User: What chemical problem does this site on the anti-sigma factor antagonist from the Bacteroidota/Chlorobiota group pose for a 94-residue minibinder?

Target: MINITKESEKNIHIIKVEGDVDAASSIYLDKAISEALSLGQKRVLIDCNQLEYISSAGLGVFMSYIQDFENSDSRFVLFGLSDRVAGVFEILGLDQLLTIVKTKEEALIRVSNEI

Starting binder: RRYRRYTIDELIDAVRDIVREVAGYDVRVARAFYEERLNSIILFLDITDADGNVIDGVAVNKPDGGEARAVITSYDDGISEARAREIMDLIASL

Folding the sequences together gives this model.
């Protein structure tokens, strides 16, 4: 139900999330983000173009890493959310706490800004 | 416009009561905290059946003195759309 792929473009780490992030599958998203932090990745993008569903557990995963990224002076940007999934983030006000953009091009700009 | 102020525990209890009354399920707290940037209590709750299986989830943003906002998204065998809407509407009135 979930597929996670990891890619690197120069100094930018990209985590692509496909399918459903629910209570059972959220651990895989959690591990991918945790691994990026443990490896010292300073610029992390989450590609959500094929993210179809996200539960409260999945939303909680993203929230749990905000402070960790700030503490490590790392950039954490989501892109490609569908309108339906983006609406969930907006209803909860999470778009005010996470950097969310529409396209990979925008995400690359946001993650490359000087710290 | 007068919305009740809650502690985190009070809000969890209020949401638990709504879920139980409307849909007959329990909740389990995955995460609950106050978010200073939003001036809000944020809840991430698992909705559980009698065996403790997670069948759905509810996320809540309750601004201090403001209208709560909630999301339940059920795809298949979770809470029905009608029940989910009723729960979300009741949470919004807290």
């Amino acid at each position: 139900m979930i597929n996670i792929t990891k890619e690197s473009e120069k100094n930018i780490h990209i985590i692509k999330v496909e399918g459903d992030v629910d209570a059972a599958s959220s651990i895989y998203l959690d591990k991918a983000i945790s691994e990026a932090l443990s490896l010292g990745q300073k610029r992390v993008l989450i590609d959500c173009n094929q993210l179809e569903y996200i539960s409260s557990a999945g939303l909680g995963v993203f929230m749990s890493y905000i402070q960790d990224f700030e503490n490590s002076d790392s950039r954490f940007v989501l892109f490609g959310l569908s309108d339906r999934v983006a609406g969930v983030f907006e209803i909860l006000g999470l778009d005010q706490l996470l950097t969310i953009v529409k396209t990979k091009e925008e995400a690359l700009i946001r993650v490359s800004n000087e710290i | 416009r007068r919305y009740r102020r809650y502690t985190i525990d009070e809000l969890i209890d209020a949401v638990r009561d709504i879920v139980r009354e409307v849909a007959g399920y329990d909740v389990r707290v995955a995460r609950a905290f106050y978010e200073e940037r939003l001036n809000s209590i944020i809840l991430f709750l698992d909705i559980t059946d009698a065996d403790g299986n997670v069948i759905d989830g509810v996320a809540v943003n309750k601004p201090d003195g403001g209208e709560a906002r909630a999301v339940i998204t059920s795809y298949d065998d979770g809470i029905s759309e009608a029940r989910a809407r009723e729960i979300m509407d009741l949470i919004a009135s807290l």

Model: The site is largely helical, mixing leucines, valines and a methionine with small residues and a few charges. A binder must cover the nonpolar surface without stranding polar groups. Every structure and change in binding here is a prediction, not a measurement.

User: The first step is Leu38Met/Gly57Tyr. The binder's loop residue Leu38 rests on target Gln96 and Leu97, while its Gly57 grazes target Ser56. What happens?

Model: Predicted affinity falls. Met38 lies against target Gly93 and Leu97. Tyr57 reaches target Ala23 and Ser55, but binder Val54 loses Ala23, so the ring may displace an existing contact.

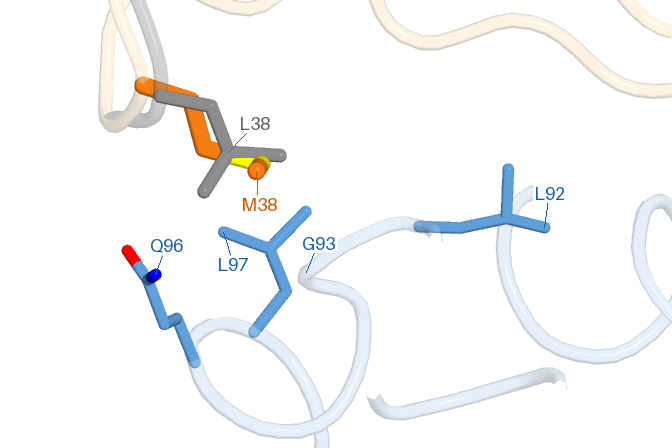
Leu38Met near target Gln96 and Leu97, with the old side chain gray, the new one orange and target residues blue. Throughout, dashed lines are the polar contacts of just the one model drawn; only those that persist from model to model count as bonds in the text.

User: What about Arg31Met/Arg37Trp? Arg31 hydrogen-bonds to the target's Gly60 backbone, and Arg37 forms a salt bridge with target Glu70 and touches Leu97.

Model: Predicted affinity is far lower, and no reliable binding arrangement emerges. Losing the arginines' polar interactions is a plausible cause, though either mutation could be responsible.

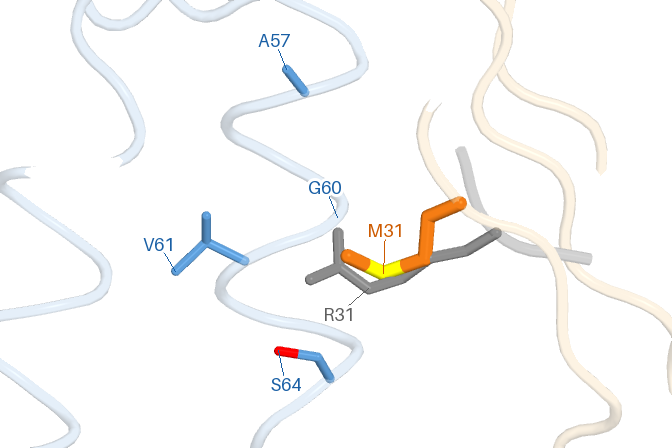
Arg31Met beside target Gly60, Val61 and Ser64.

User: Leu38Ala/Val58Leu shortens the leucine on target Gln96 and Leu97, and enlarges a valine that skims target Ser56. The result?

Model: It scores level with the parent sequence. Ala38 only brushes target Leu97, and Leu58 stays marginal. Contacts gained elsewhere may offset the lost packing.

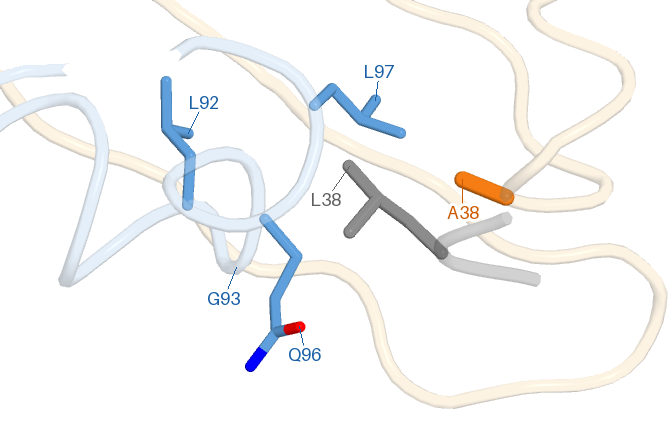
Leu38Ala near target Gln96 and Leu97.

User: In Phe33Tyr/Tyr75His, the old rings lie on target Met63 and Tyr53, respectively. How does it fare?

Model: Predicted affinity holds steady. Tyr33 hardly reaches target Met63 and His75 finds no lasting partner, suggesting that neither original ring is indispensable.

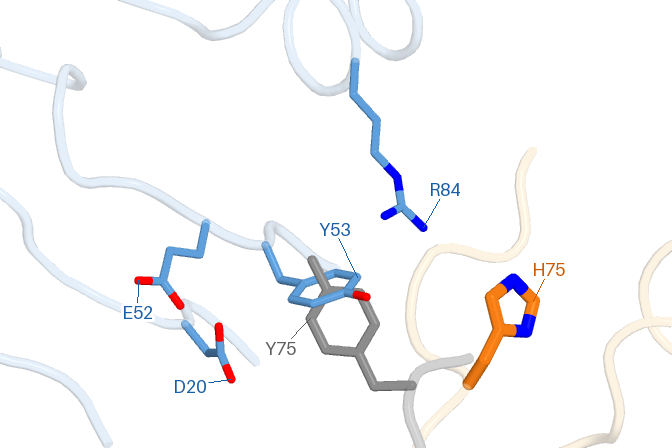
Tyr75His near target Asp20 and Tyr53.

User: And Val60Ile/Tyr75Gln? Val60 just reaches target Leu92, and Tyr75 leans on target Tyr53.

Model: Again, predicted binding is about the same. Ile60 remains peripheral, and Gln75 grazes target Asp22 and Ala23. Position 75 appears tolerant.

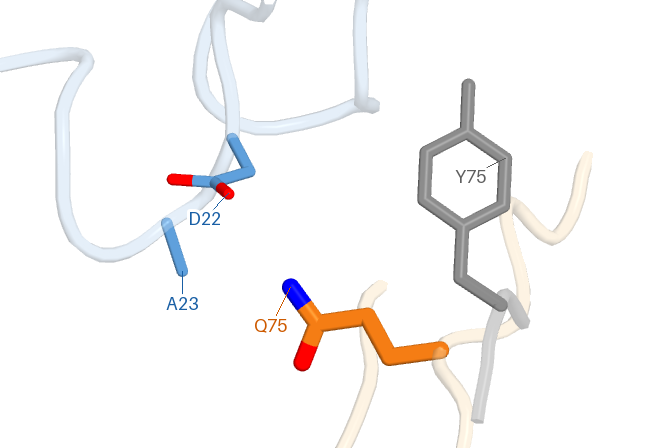
Tyr75Gln by target Asp22 and Ala23, with the old binder overlaid on the new pose.

User: Next is Glu35Ser/Thr73Met. Glu35 sits against target Leu97, while Thr73, in the fourth strand, touches and hydrogen-bonds to target Tyr53.

Model: This is predicted to bind more tightly and becomes the parent sequence. Ser35 mostly withdraws from Leu97. Met73 trades Tyr53 for target Leu59, and binder Ile42 and Phe44 gain target Leu94. Better nonpolar burial may explain the gain, but the two mutations cannot be separated.

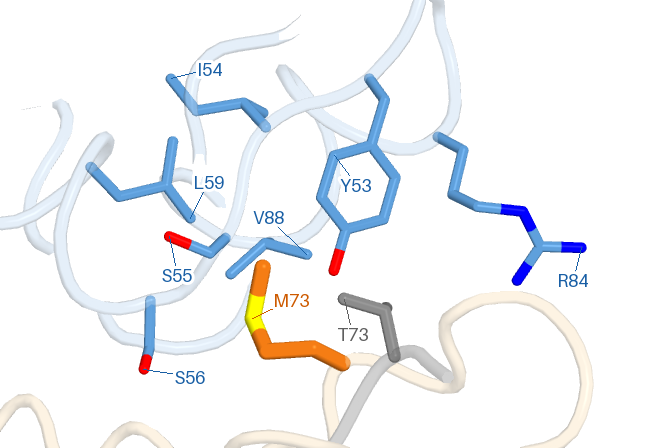
Thr73Met among target Tyr53, Leu59 and Val88.

User: What does Phe44Leu/Val58Ile do? Phe44, in the second strand, covers target Ser56, Leu59, Gly60, Met63 and Leu94. Val58 skims target Ser56.

Model: It scores below the parent sequence. Leu44 keeps only Ser56 and Leu59 of those partners, while Ile58 stays marginal. The likely cost is the ring, whose broad face can lie close over a glycine.

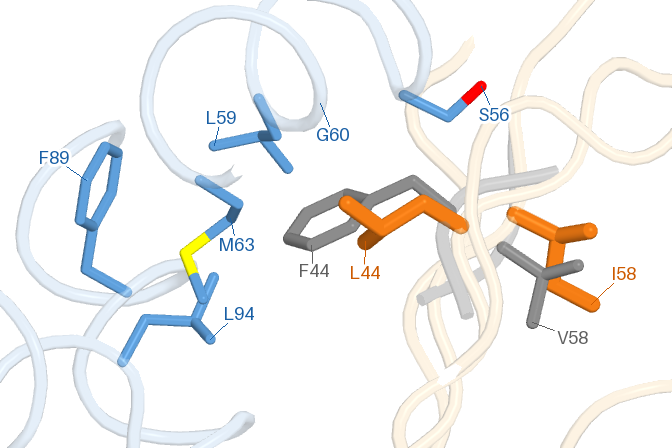
Phe44Leu and Val58Ile near target Ser56, Leu59, Gly60 and Met63.

User: Asp46Leu/Asn61Phe replaces residues that hydrogen-bond to target Ser56 and the target's Leu92 backbone, respectively. What follows?

Model: Predicted affinity is essentially unchanged. Leu46 brushes target Ala23 and Ser56, and Phe61 has no stable contact. Binder Asp56 forms new hydrogen bonds to target Tyr53 and Ser56, perhaps compensating.

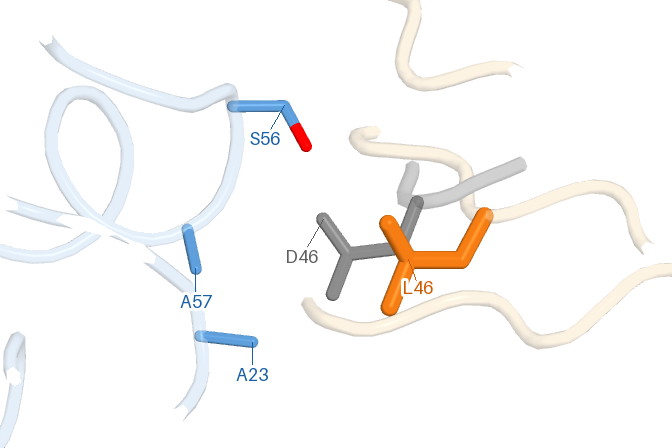
Asp46Leu beside target Ala23, Ser56 and Ala57.

User: And Asp46His alone, at that same contact with target Ser56?

Model: Predicted affinity falls sharply. His46 only grazes target Ser56 and Ala57, and binder Arg31 loses target Gly60 and the salt bridge it has in the parent sequence with target Asp30. Since leucine is tolerated, the rigid ring's fit seems a likelier cause than the missing hydrogen bond.

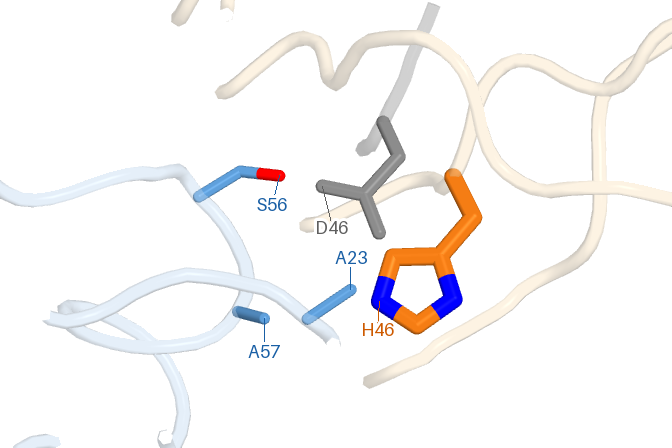
Asp46His beside target Ala23, Ser56 and Ala57.

User: Arg83Glu reverses a charge on the binder's second helix, which has no lasting target contact at this position. Any effect?

Model: It scores about even with the parent sequence. Glu83 makes no steady contact either, which probably explains the indifference.

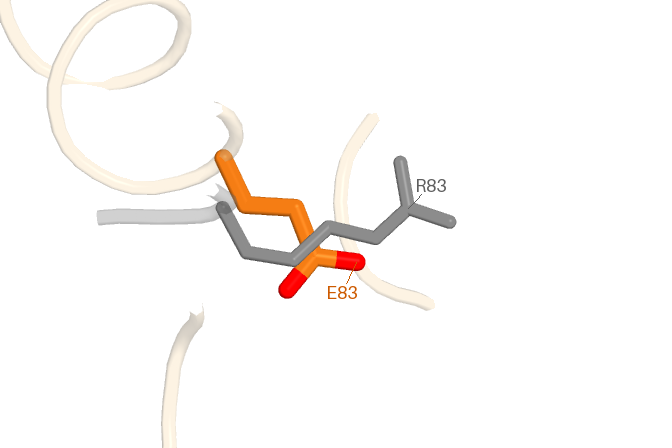
Arg83Glu, with no target residue close enough to draw.

User: How about Phe33Met/Val60Phe, where Phe33 meets target Met63 and Val60 grazes target Leu92?

Model: Predicted affinity scarcely moves. Met33 keeps the contact with Met63, apparently an adequate nonpolar substitute, and Phe60 stays at the margin.

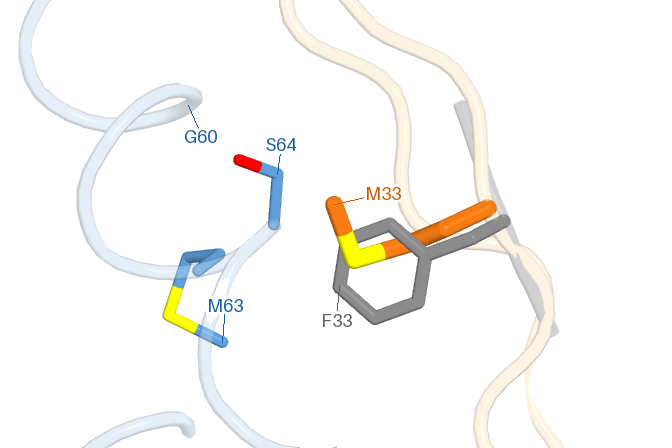
Phe33Met near target Gly60, Met63 and Ser64.

User: Phe33Asn/Val54Arg changes that same partner of target Met63, plus a loop valine now just brushing target Ala23. What is predicted?

Model: The design is predicted to bind much more weakly. Asn33 loses Met63, Arg54 only skims target Asp22, Ala23 and Ser55, and binder Ile42 leaves target Leu94. A small polar residue may suit this nonpolar patch poorly, although the arginine could contribute too.

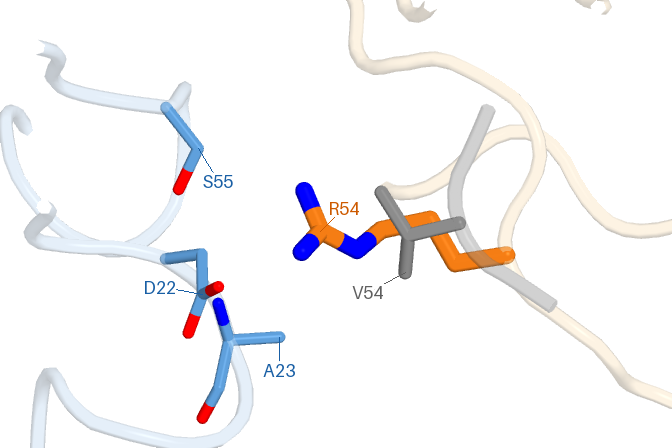
Val54Arg near target Asp22, Ala23 and Ser55.

User: What of Ala70Arg, at a fourth-strand alanine that hardly touches target Leu92?

Model: Predicted affinity stays much the same. Arg70 only grazes target Ile91 and Leu92, so its extra length seems to add little.

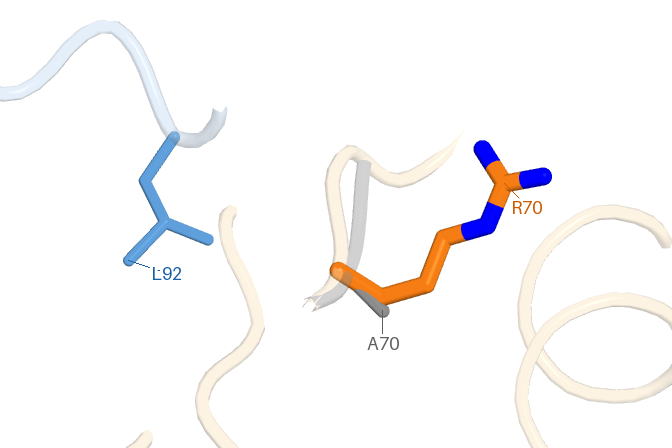
Ala70Arg near target Leu92.

User: And Ala70Glu, at the same spot by target Leu92?

Model: Predicted affinity is lower. Glu70 on the binder grazes the same target residues as the arginine, so contacts do not explain the difference. Negative charge may be less welcome here.

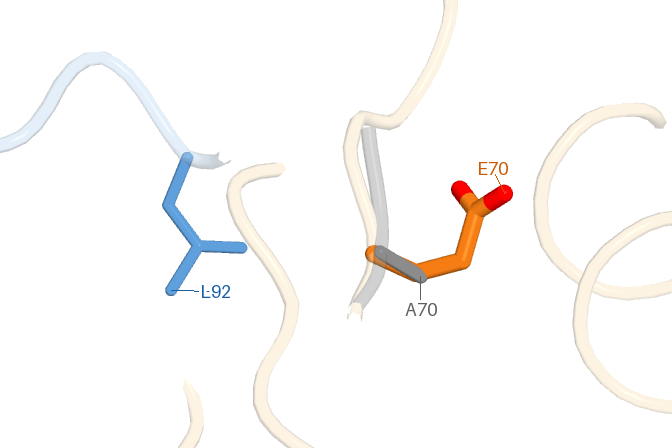
Ala70Glu near target Leu92.

User: Ile42Leu swaps in an isomer at a second-strand residue lying against target Leu94. How does it compare?

Model: Predicted affinity rises greatly, and this becomes the parent sequence. Leu42 still meets target Leu94. Binder Val54 and Ala59 regain target Ala23 and Leu92, and Val58 forms a backbone hydrogen bond to target Ser56, while Asp46 loses its own bond there. Moving the side chain's branch outward may let the sheet seat better, though the contacts do not fully explain so large a gain.

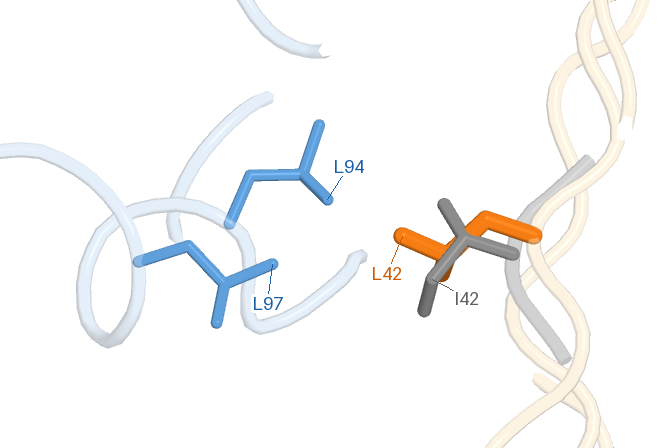
Ile42Leu beside target Leu94 and Leu97.

User: What about Arg28Glu/Asp46Asn? Both old residues brush target Ala23, and Asp46 also skims target Ala57.

Model: It scores on a par with the parent sequence. Glu28 has no lasting contact and Asn46 keeps the same light ones, so neither charge appears important.

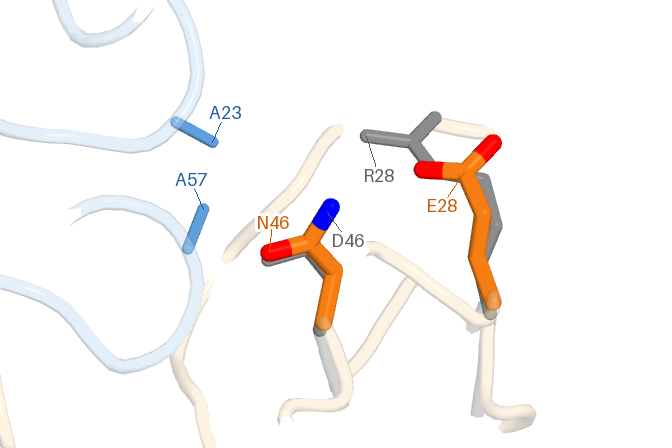
Asp46Asn and Arg28Glu near target Ala23 and Ala57.

User: Which design is best overall?

Model: The one carrying Glu35Ser/Ile42Leu/Thr73Met. Its predicted affinity is far higher than the starting binder's, and its interface is modelled with confidence.

Best binder: RRYRRYTIDELIDAVRDIVREVAGYDVRVARAFYSERLNSILLFLDITDADGNVIDGVAVNKPDGGEARAVIMSYDDGISEARAREIMDLIASL

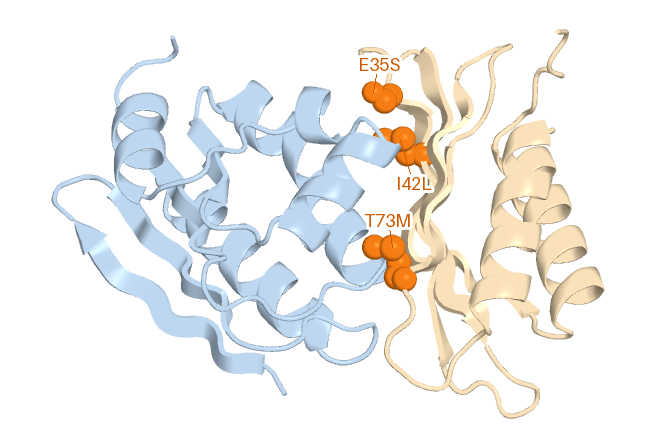
The whole final complex, target pale blue and binder pale orange, with side chains that differ from the start as orange spheres.

User: What does this target want from a binder?

Model: The predictions favor a sheet presenting well-fitted nonpolar side chains. On the binder, that means leucine at 42 against target Leu94, and phenylalanine at 44 across target Leu59, Gly60 and Met63. Methionine at 73, introduced together with Ser35, covers target Leu59 and Val88, while the unvaried Val71 meets target Val88, Ile91 and Leu92. Position 33 accepts phenylalanine, tyrosine or methionine.

Around this core, the modelled binder pairs Arg31 with target Asp30 and Arg37 with target Glu70, and its backbone hydrogen-bonds to target Ser56 and Tyr53. Binder positions 60, 75 and 83 look permissive.

The predictions disfavor histidine at binder position 46, glutamate at 70, and replacing both arginines with nonpolar residues. With less certainty, because each comes with another mutation, they also argue against leucine at 44, asparagine at 33, arginine at 54, methionine at 38 and tyrosine at 57.